Substitutions in a minibinder against a Thermoprotei DUF2095 protein

The target was a DUF2095 domain-containing protein from Thermoprotei. Its site was a largely helical surface of hydrophobic side chains mixed with polar and charged ones.

Target sequence: MPDKVITTLLSDLEKLFRYALAHCEYVCPERRDPETCIIMSILSKKFGIKLPCEEDYGEFKRETFEKLIKEIEIRRGKKIDEVIRELEKNGYKSLQDQIDHNDAIFAVEVLRAYDKRKLLSEEKEKE

Starting binder, 74 residues: PINFEKMTHAELLKMFAKSMQKFLDVIEELEEVAEDEEEDEEEEELIDELIEEIEEIYQILSEIITPMIKKKKQ

This is the structural model for those sequences.
């Protein structure tokens, strides 16, 4: 009987996830939370339902944000920490500066959140 | 008690995501117990406890969804 209960619970969870996707569209333009986004990406893959933000970034996964950081570093000729520091110090001279600053901060925060989740998972295994 | 109606969309989504993660964690534990072919009274009690925990999390998720729907209409 646990199999039937588990199937029903997963179906209920999928319904709730679909409601949350609509709010992802409202939250993403205003303020993005990396940890929440990672959890939503896990649910997205479990239920096979694409996140709205994947239209802009491509698949929401660690590698996507690693590539984004590399692209910014290549374009600007500087390491990502230096890019962020300079943009915060000097401000923006172009739309590209605004885009690069926002993308760099988010990508670094997402990678930090992935690292934090990996550490917590490893600590749970050691008990 | 938490007043979800005073929370912003971002706060509601964050709390929703955390509750969904707990839901998945409990389902995973239930799946592990269900794979054990030896079911005794202690396992039946654990299954019942896990189902009760899931019902509590589902109630929280439902309470979070209600104000999310209201804010969307505004």
């Amino acid at each position: 009987m646990p199999d039937k209960v588990i199937t029903t619970l997963l179906s209920d969870l999928e319904k709730l996830f679909r409601y949350a996707l609509a709010h992802c569209e409202y939250v993403c333009p205003e303020r993005r939370d990396p940890e929440t986004c990672i959890i939503m990406s896990i649910l997205s893959k479990k239920f096979g339902i694409k996140l709205p933000c994947e239209e802009d970034y491509g698949e929401f996964k660690r590698e996507t944000f690693e590539k984004l950081i590399k692209e910014i570093e290549i374009r600007r000729g500087k390491k990502i920490d230096e890019v962020i520091r300079e943009l915060e110090k000097n401000g923006y001279k172009s739309l590209q500066d605004q885009i690069d600053h926002n993308d760099a901060i988010f990508a670094v925060e997402v990678l930090r959140a992935y690292d934090k989740r990996k550490l917590l998972s490893e600590e749970k295994e050691k008990e | 008690p938490i007043n979800f109606e005073k929370m912003t969309h971002a706060e509601l989504l964050k709390m929703f995501a955390k509750s969904m993660q707990k839901f998945l964690d409990v389902i995973e534990e239930l799946e592990e117990v269900a794979e054990d072919e030896e079911e005794d009274e202690e396992e039946e009690e654990l299954i019942d406890e896990l189902i009760e925990e899931i019902e509590e999390i589902y109630q929280i998720l439902s309470e979070i969804i209600t104000p999310m729907i209201k804010k969307k209409k505004q």

The binder met the site with two helices. Each round altered the baseline, meaning the best design so far. All structures were modeled, so every binding effect is a prediction rather than a measurement.

1. H9Q+L24K changed two residues in binder helix 1: H9 had packed against and hydrogen-bonded to target H23, and L24 had rested on target L43 and K46. The pair reduced predicted affinity. No reliable pose emerged, so the cause was unclear, though lysine may have been repelled by target K46.

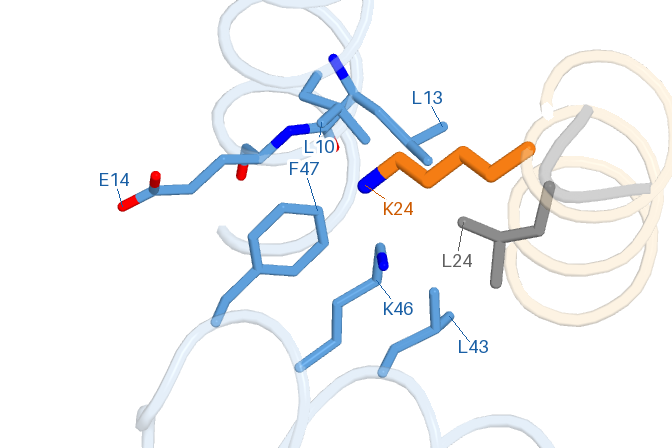
L24K overlaid on the baseline pose near target L43 and K46, with the old side chain gray, the new one orange and target residues blue. Throughout, dashed lines are the polar contacts of just the one model drawn; the description keeps to bonds found in a majority of the models.

2. L24R+I27T replaced the same leucine along with I27, which had touched target L10. The variant came out behind the baseline in predicted binding and could not be placed with confidence. Both substitutions made hydrophobic contact residues more polar, and either could have been responsible.

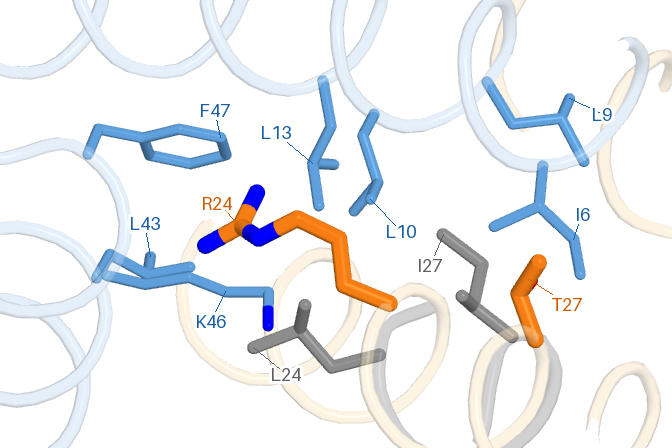
L24R+I27T overlaid on the baseline pose near target L10, L43 and K46.

3. M20Y replaced a helix 1 methionine nestled among target L13, F17 and L43. It produced weaker predicted binding, with no dependable pose. This hydrophobic patch probably accommodated a flexible methionine better than a rigid ring bearing a hydroxyl.

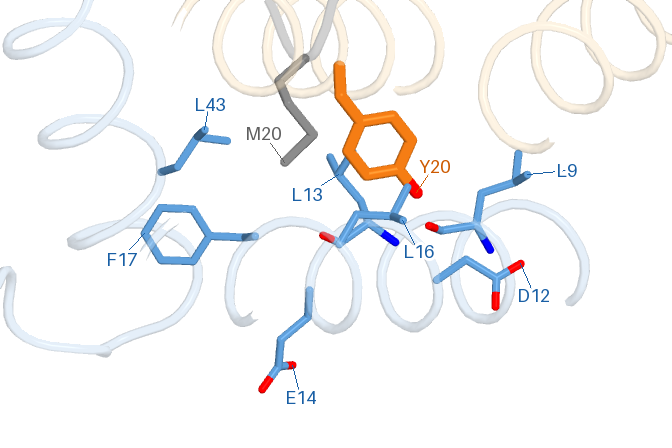
M20Y overlaid on the baseline pose near target L13, F17 and L43.

4. K18Y changed a helix 1 lysine that had only grazed target I39. The substitution was roughly neutral for predicted affinity and was not kept. Tyrosine packed against target E35 and I39 and hydrogen-bonded to the glutamate, but helix 2 lost contacts with target L9 and L16, possibly cancelling the gain.

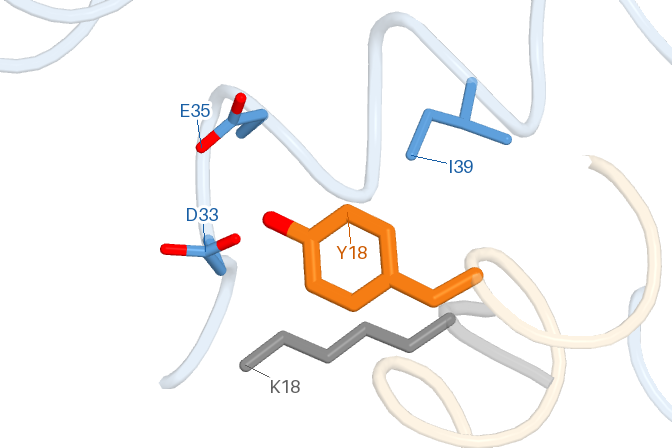
K18Y beside target D33, E35 and I39.

5. K72L replaced a lysine at the end of helix 2 that had brushed target A22, H23 and Y26. It came out far ahead in predicted binding and became the baseline. Leucine packed against all three residues, suggesting that this partly aromatic patch preferred a branched hydrocarbon to a mobile, charged side chain.

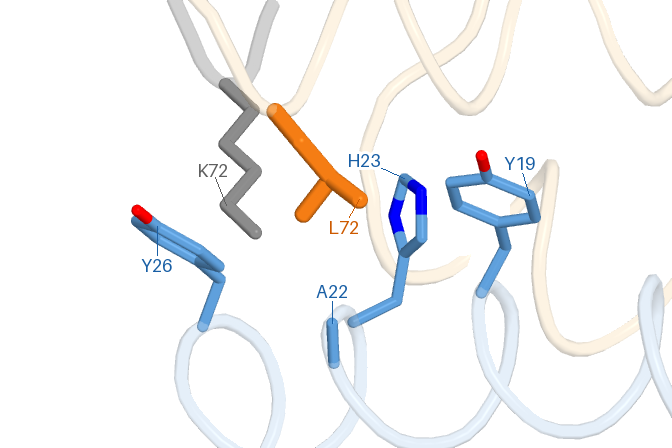
K72L beside target A22, H23 and Y26.

6. F23E+Y58K replaced an aromatic residue on each binder helix. Both had lain against target L9 and L13, and Y58 had also hydrogen-bonded to target D12. The result was much weaker predicted binding, without a reliable pose. Placing charges against leucines was probably costly, although the two effects could not be separated.

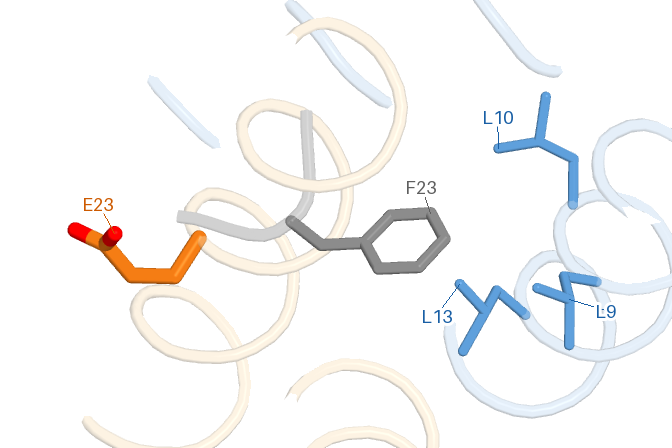
F23E overlaid on the baseline pose near target L9, L10 and L13.

7. H9R+K71L altered two residues that had packed against target H23; H9 had also hydrogen-bonded to it and touched target Y26. The substitutions sharply reduced predicted affinity. The pose was uncertain, but arginine may have been too long for the space, or leucine a poor replacement at position 71.

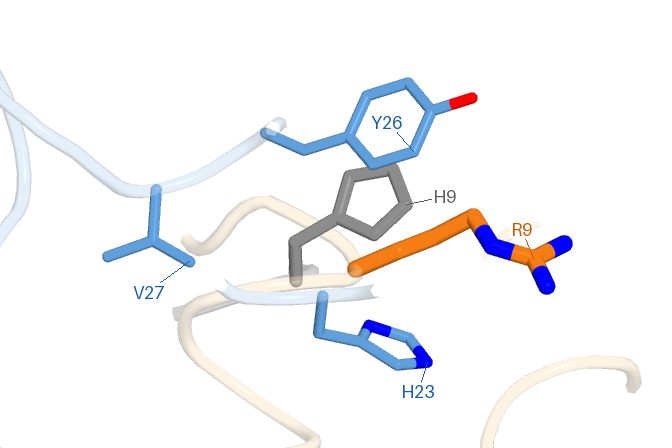
H9R overlaid on the baseline pose near target H23, Y26 and V27.

8. F16L+Q21N shortened two helix 1 side chains. F16 had contacted target L16, F17, A20, M40 and L43, while Q21 had touched target I39 and hydrogen-bonded to target R117. Predicted binding fell far behind the baseline. No convincing pose formed, perhaps because the smaller residues could no longer reach those partners.

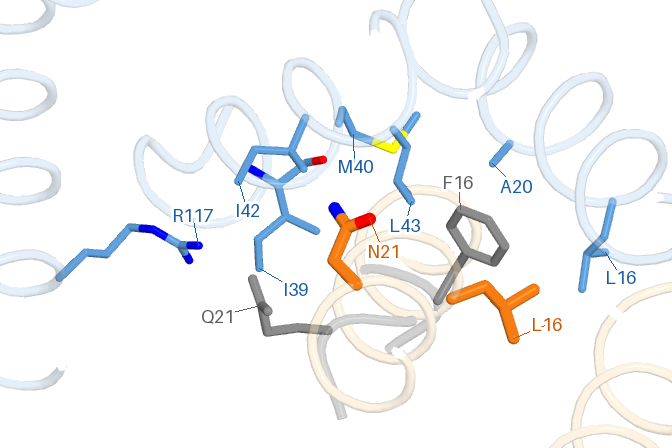
F16L+Q21N overlaid on the baseline pose near target L16, A20, I39 and R117.

9. L12I+A17L changed helix 1 residues L12, which had scarcely reached target H23, and A17, which had sat against target T36 and I39. The pair produced much weaker predicted binding. The new leucine added target M40, and salt bridges formed elsewhere with target D33 and E35, while binder A10, L13 and F16 lost some packing. These mixed changes did not clearly explain the drop, though crowding at position 17 was possible.

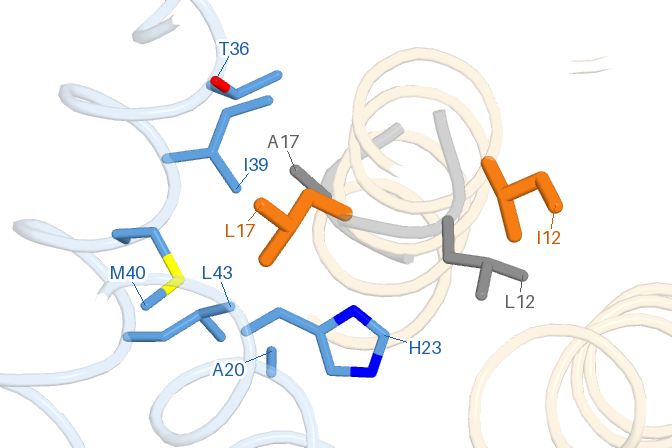
L12I+A17L beside target H23, T36, I39 and M40.

10. H9W alone replaced the histidine that had hydrogen-bonded to target H23 and touched target Y26. The substitution greatly reduced predicted affinity and left no trustworthy pose. The larger indole ring probably did not fit there.

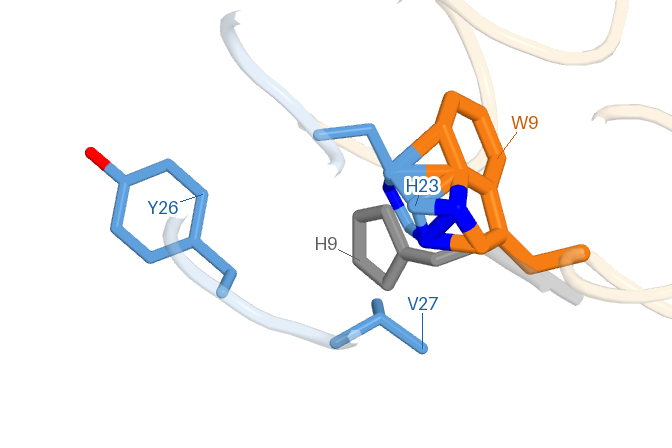
H9W beside target H23, Y26 and V27.

11. L24R+I69V changed L24, by then resting on target K46, and helix 2 residue I69, which had packed against target Y19. The variant trailed the baseline badly in predicted binding, and its placement was unresolved. Repulsion from target K46 would fit rounds 1 and 2 as well, but position 24 was never changed alone.

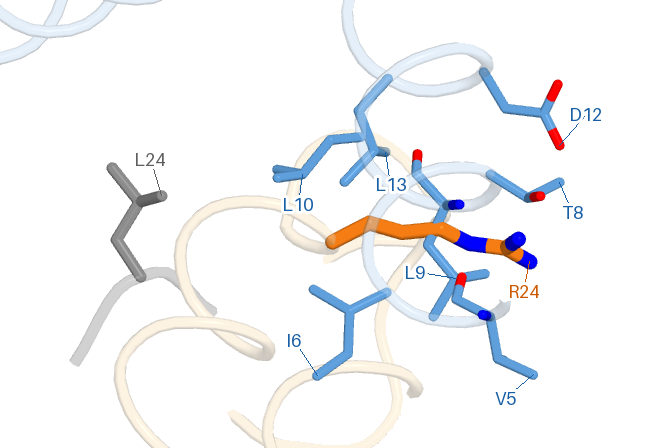
L24R overlaid on the baseline pose, with target L9, L10 and L13 drawn.

12. L13M+Q21E replaced helix 1 residue L13, which had contacted target A20, C24, V27, T36 and M40, and Q21, the hydrogen-bond partner of target R117. The pair produced tighter predicted binding and was carried forward. Methionine kept target A20, C24 and T36, while glutamate kept target I39 and formed a salt bridge with target R117. Binder K14 also paired with target D33. Charge pairing plausibly helped, though neither substitution was isolated.

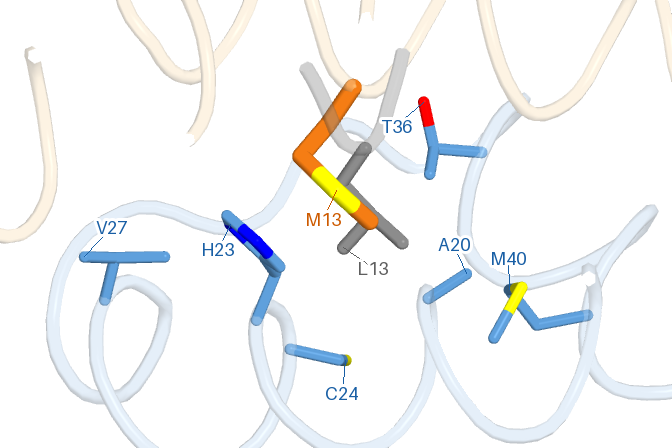
L13M beside target A20, C24 and T36.

13. H9S+L61F replaced H9, then hydrogen-bonded to target H23 and touching target V27, and helix 2 residue L61, which had lain on target L16. The pair was about neutral for predicted affinity, so the baseline stood. Serine only skimmed target H23, and phenylalanine kept the leucine's contact. The histidine's hydrogen bond thus appeared dispensable.

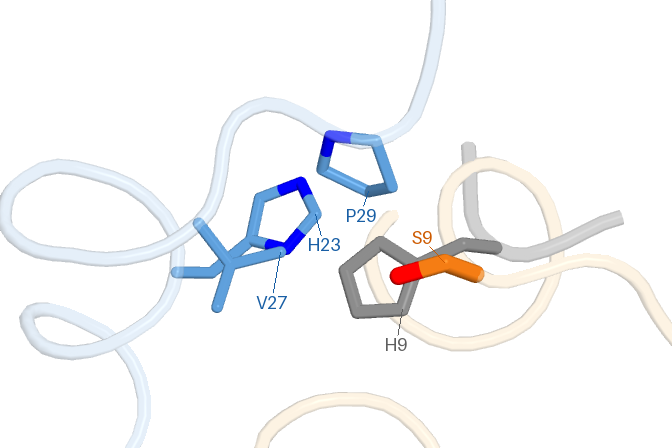
H9S beside target H23, V27 and P29.

14. H9S+I51L removed the same histidine and changed helix 2 residue I51, which had been in faint contact with target V5. Predicted binding came out about level with the baseline, which was retained. Both new residues made only marginal contacts. The repeated tolerance of serine suggested that tryptophan's problem had been bulk rather than a lost hydrogen bond.

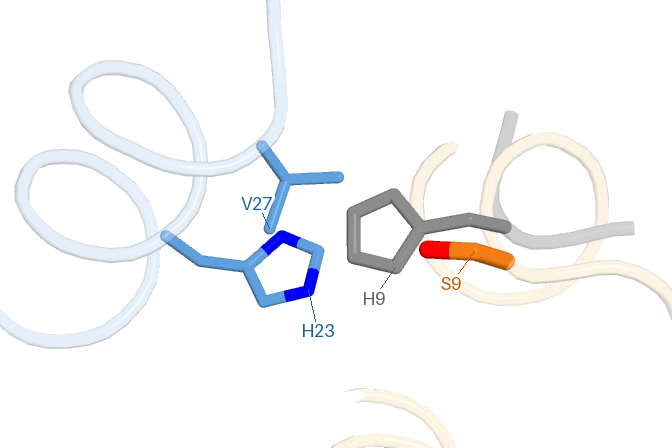
H9S beside target H23 and V27.

15. F23Y+I69D changed F23, which had packed against target L9, L13 and L16, and I69, which had leaned on target Y19. Together they produced much tighter predicted binding and became the baseline. Tyrosine stayed against target L9 and L13 and hydrogen-bonded to the backbone of the former. Aspartate hydrogen-bonded to target Y19 and H23. Helix 2 also gained backbone hydrogen bonds with target Y19 and R31, although binder Y58 lost its bond to target D12. Adding polar bonds while preserving most packing probably explained the gain, which belonged to the pair.

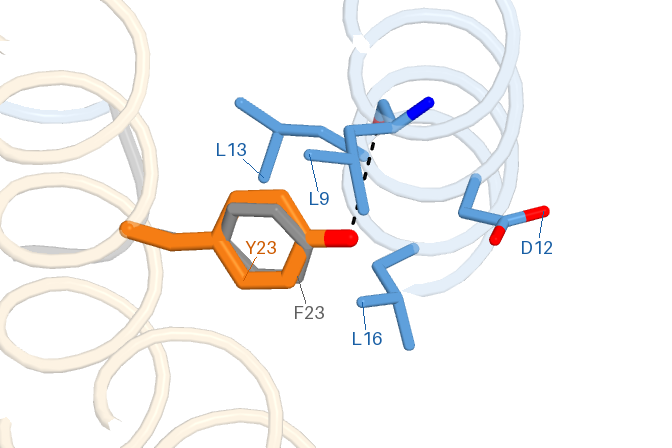
F23Y beside target L9, D12, L13 and L16.

16. F16S+E21Y replaced F16, then against target L16, Y19 and A20, and E21, which had touched target I39 and formed the salt bridge with target R117. The substitutions severely reduced predicted affinity, and no credible pose remained. Losing the central ring, the charge pair or both was the likely cause.

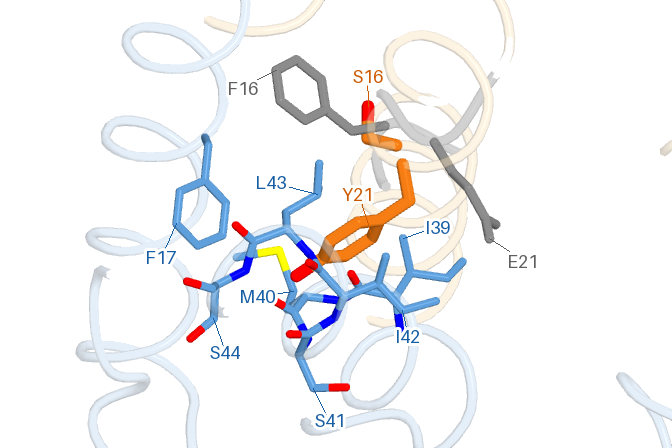
F16S+E21Y overlaid on the baseline pose, with target F17, I39, M40 and L43 drawn.

The best design came from round 15 and carried L13M+Q21E+F23Y+I69D+K72L. It was predicted to bind far better than the start, with a confidently modeled interface.

Final sequence: PINFEKMTHAELMKMFAKSMEKYLDVIEELEEVAEDEEEDEEEEELIDELIEEIEEIYQILSEIITPMDKKLKQ

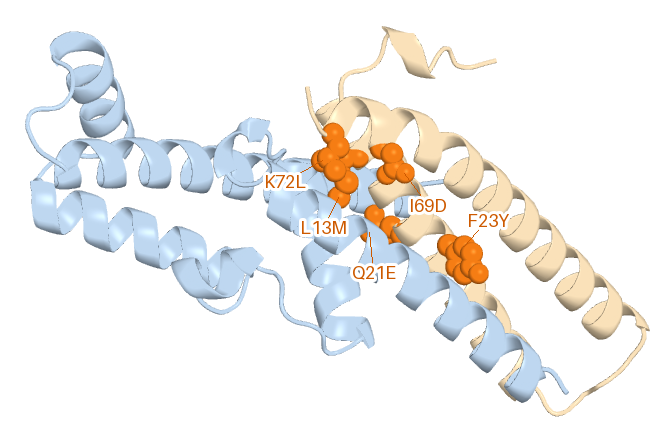
The final complex, with the target pale blue, the binder pale orange and side chains that differ from the start as orange spheres.

Against this target, the predictions favored a hydrophobic core on binder helix 1: phenylalanine at 16, flexible methionine at 20 and nonpolar residues at 24 and 27, facing the leucine-rich surface of target L9, L10, L13, L16 and L43. The clearest single gain was leucine at binder position 72, against target H23 and Y26. On the evidence of paired substitutions, they also favored well-placed polar groups: tyrosine at 23 reaching the backbone of target L9, aspartate at 69 bonding to target Y19 and H23, and glutamate at 21 opposite target R117, accompanied by methionine at 13.

The predictions disfavored tryptophan at binder position 9, where histidine or serine served, and tyrosine at 20. With less certainty, since these came only in pairs, they argued against positive charge at 24, charged replacements for the rings at 23 and 58, a smaller residue at 16 and a larger one at 17.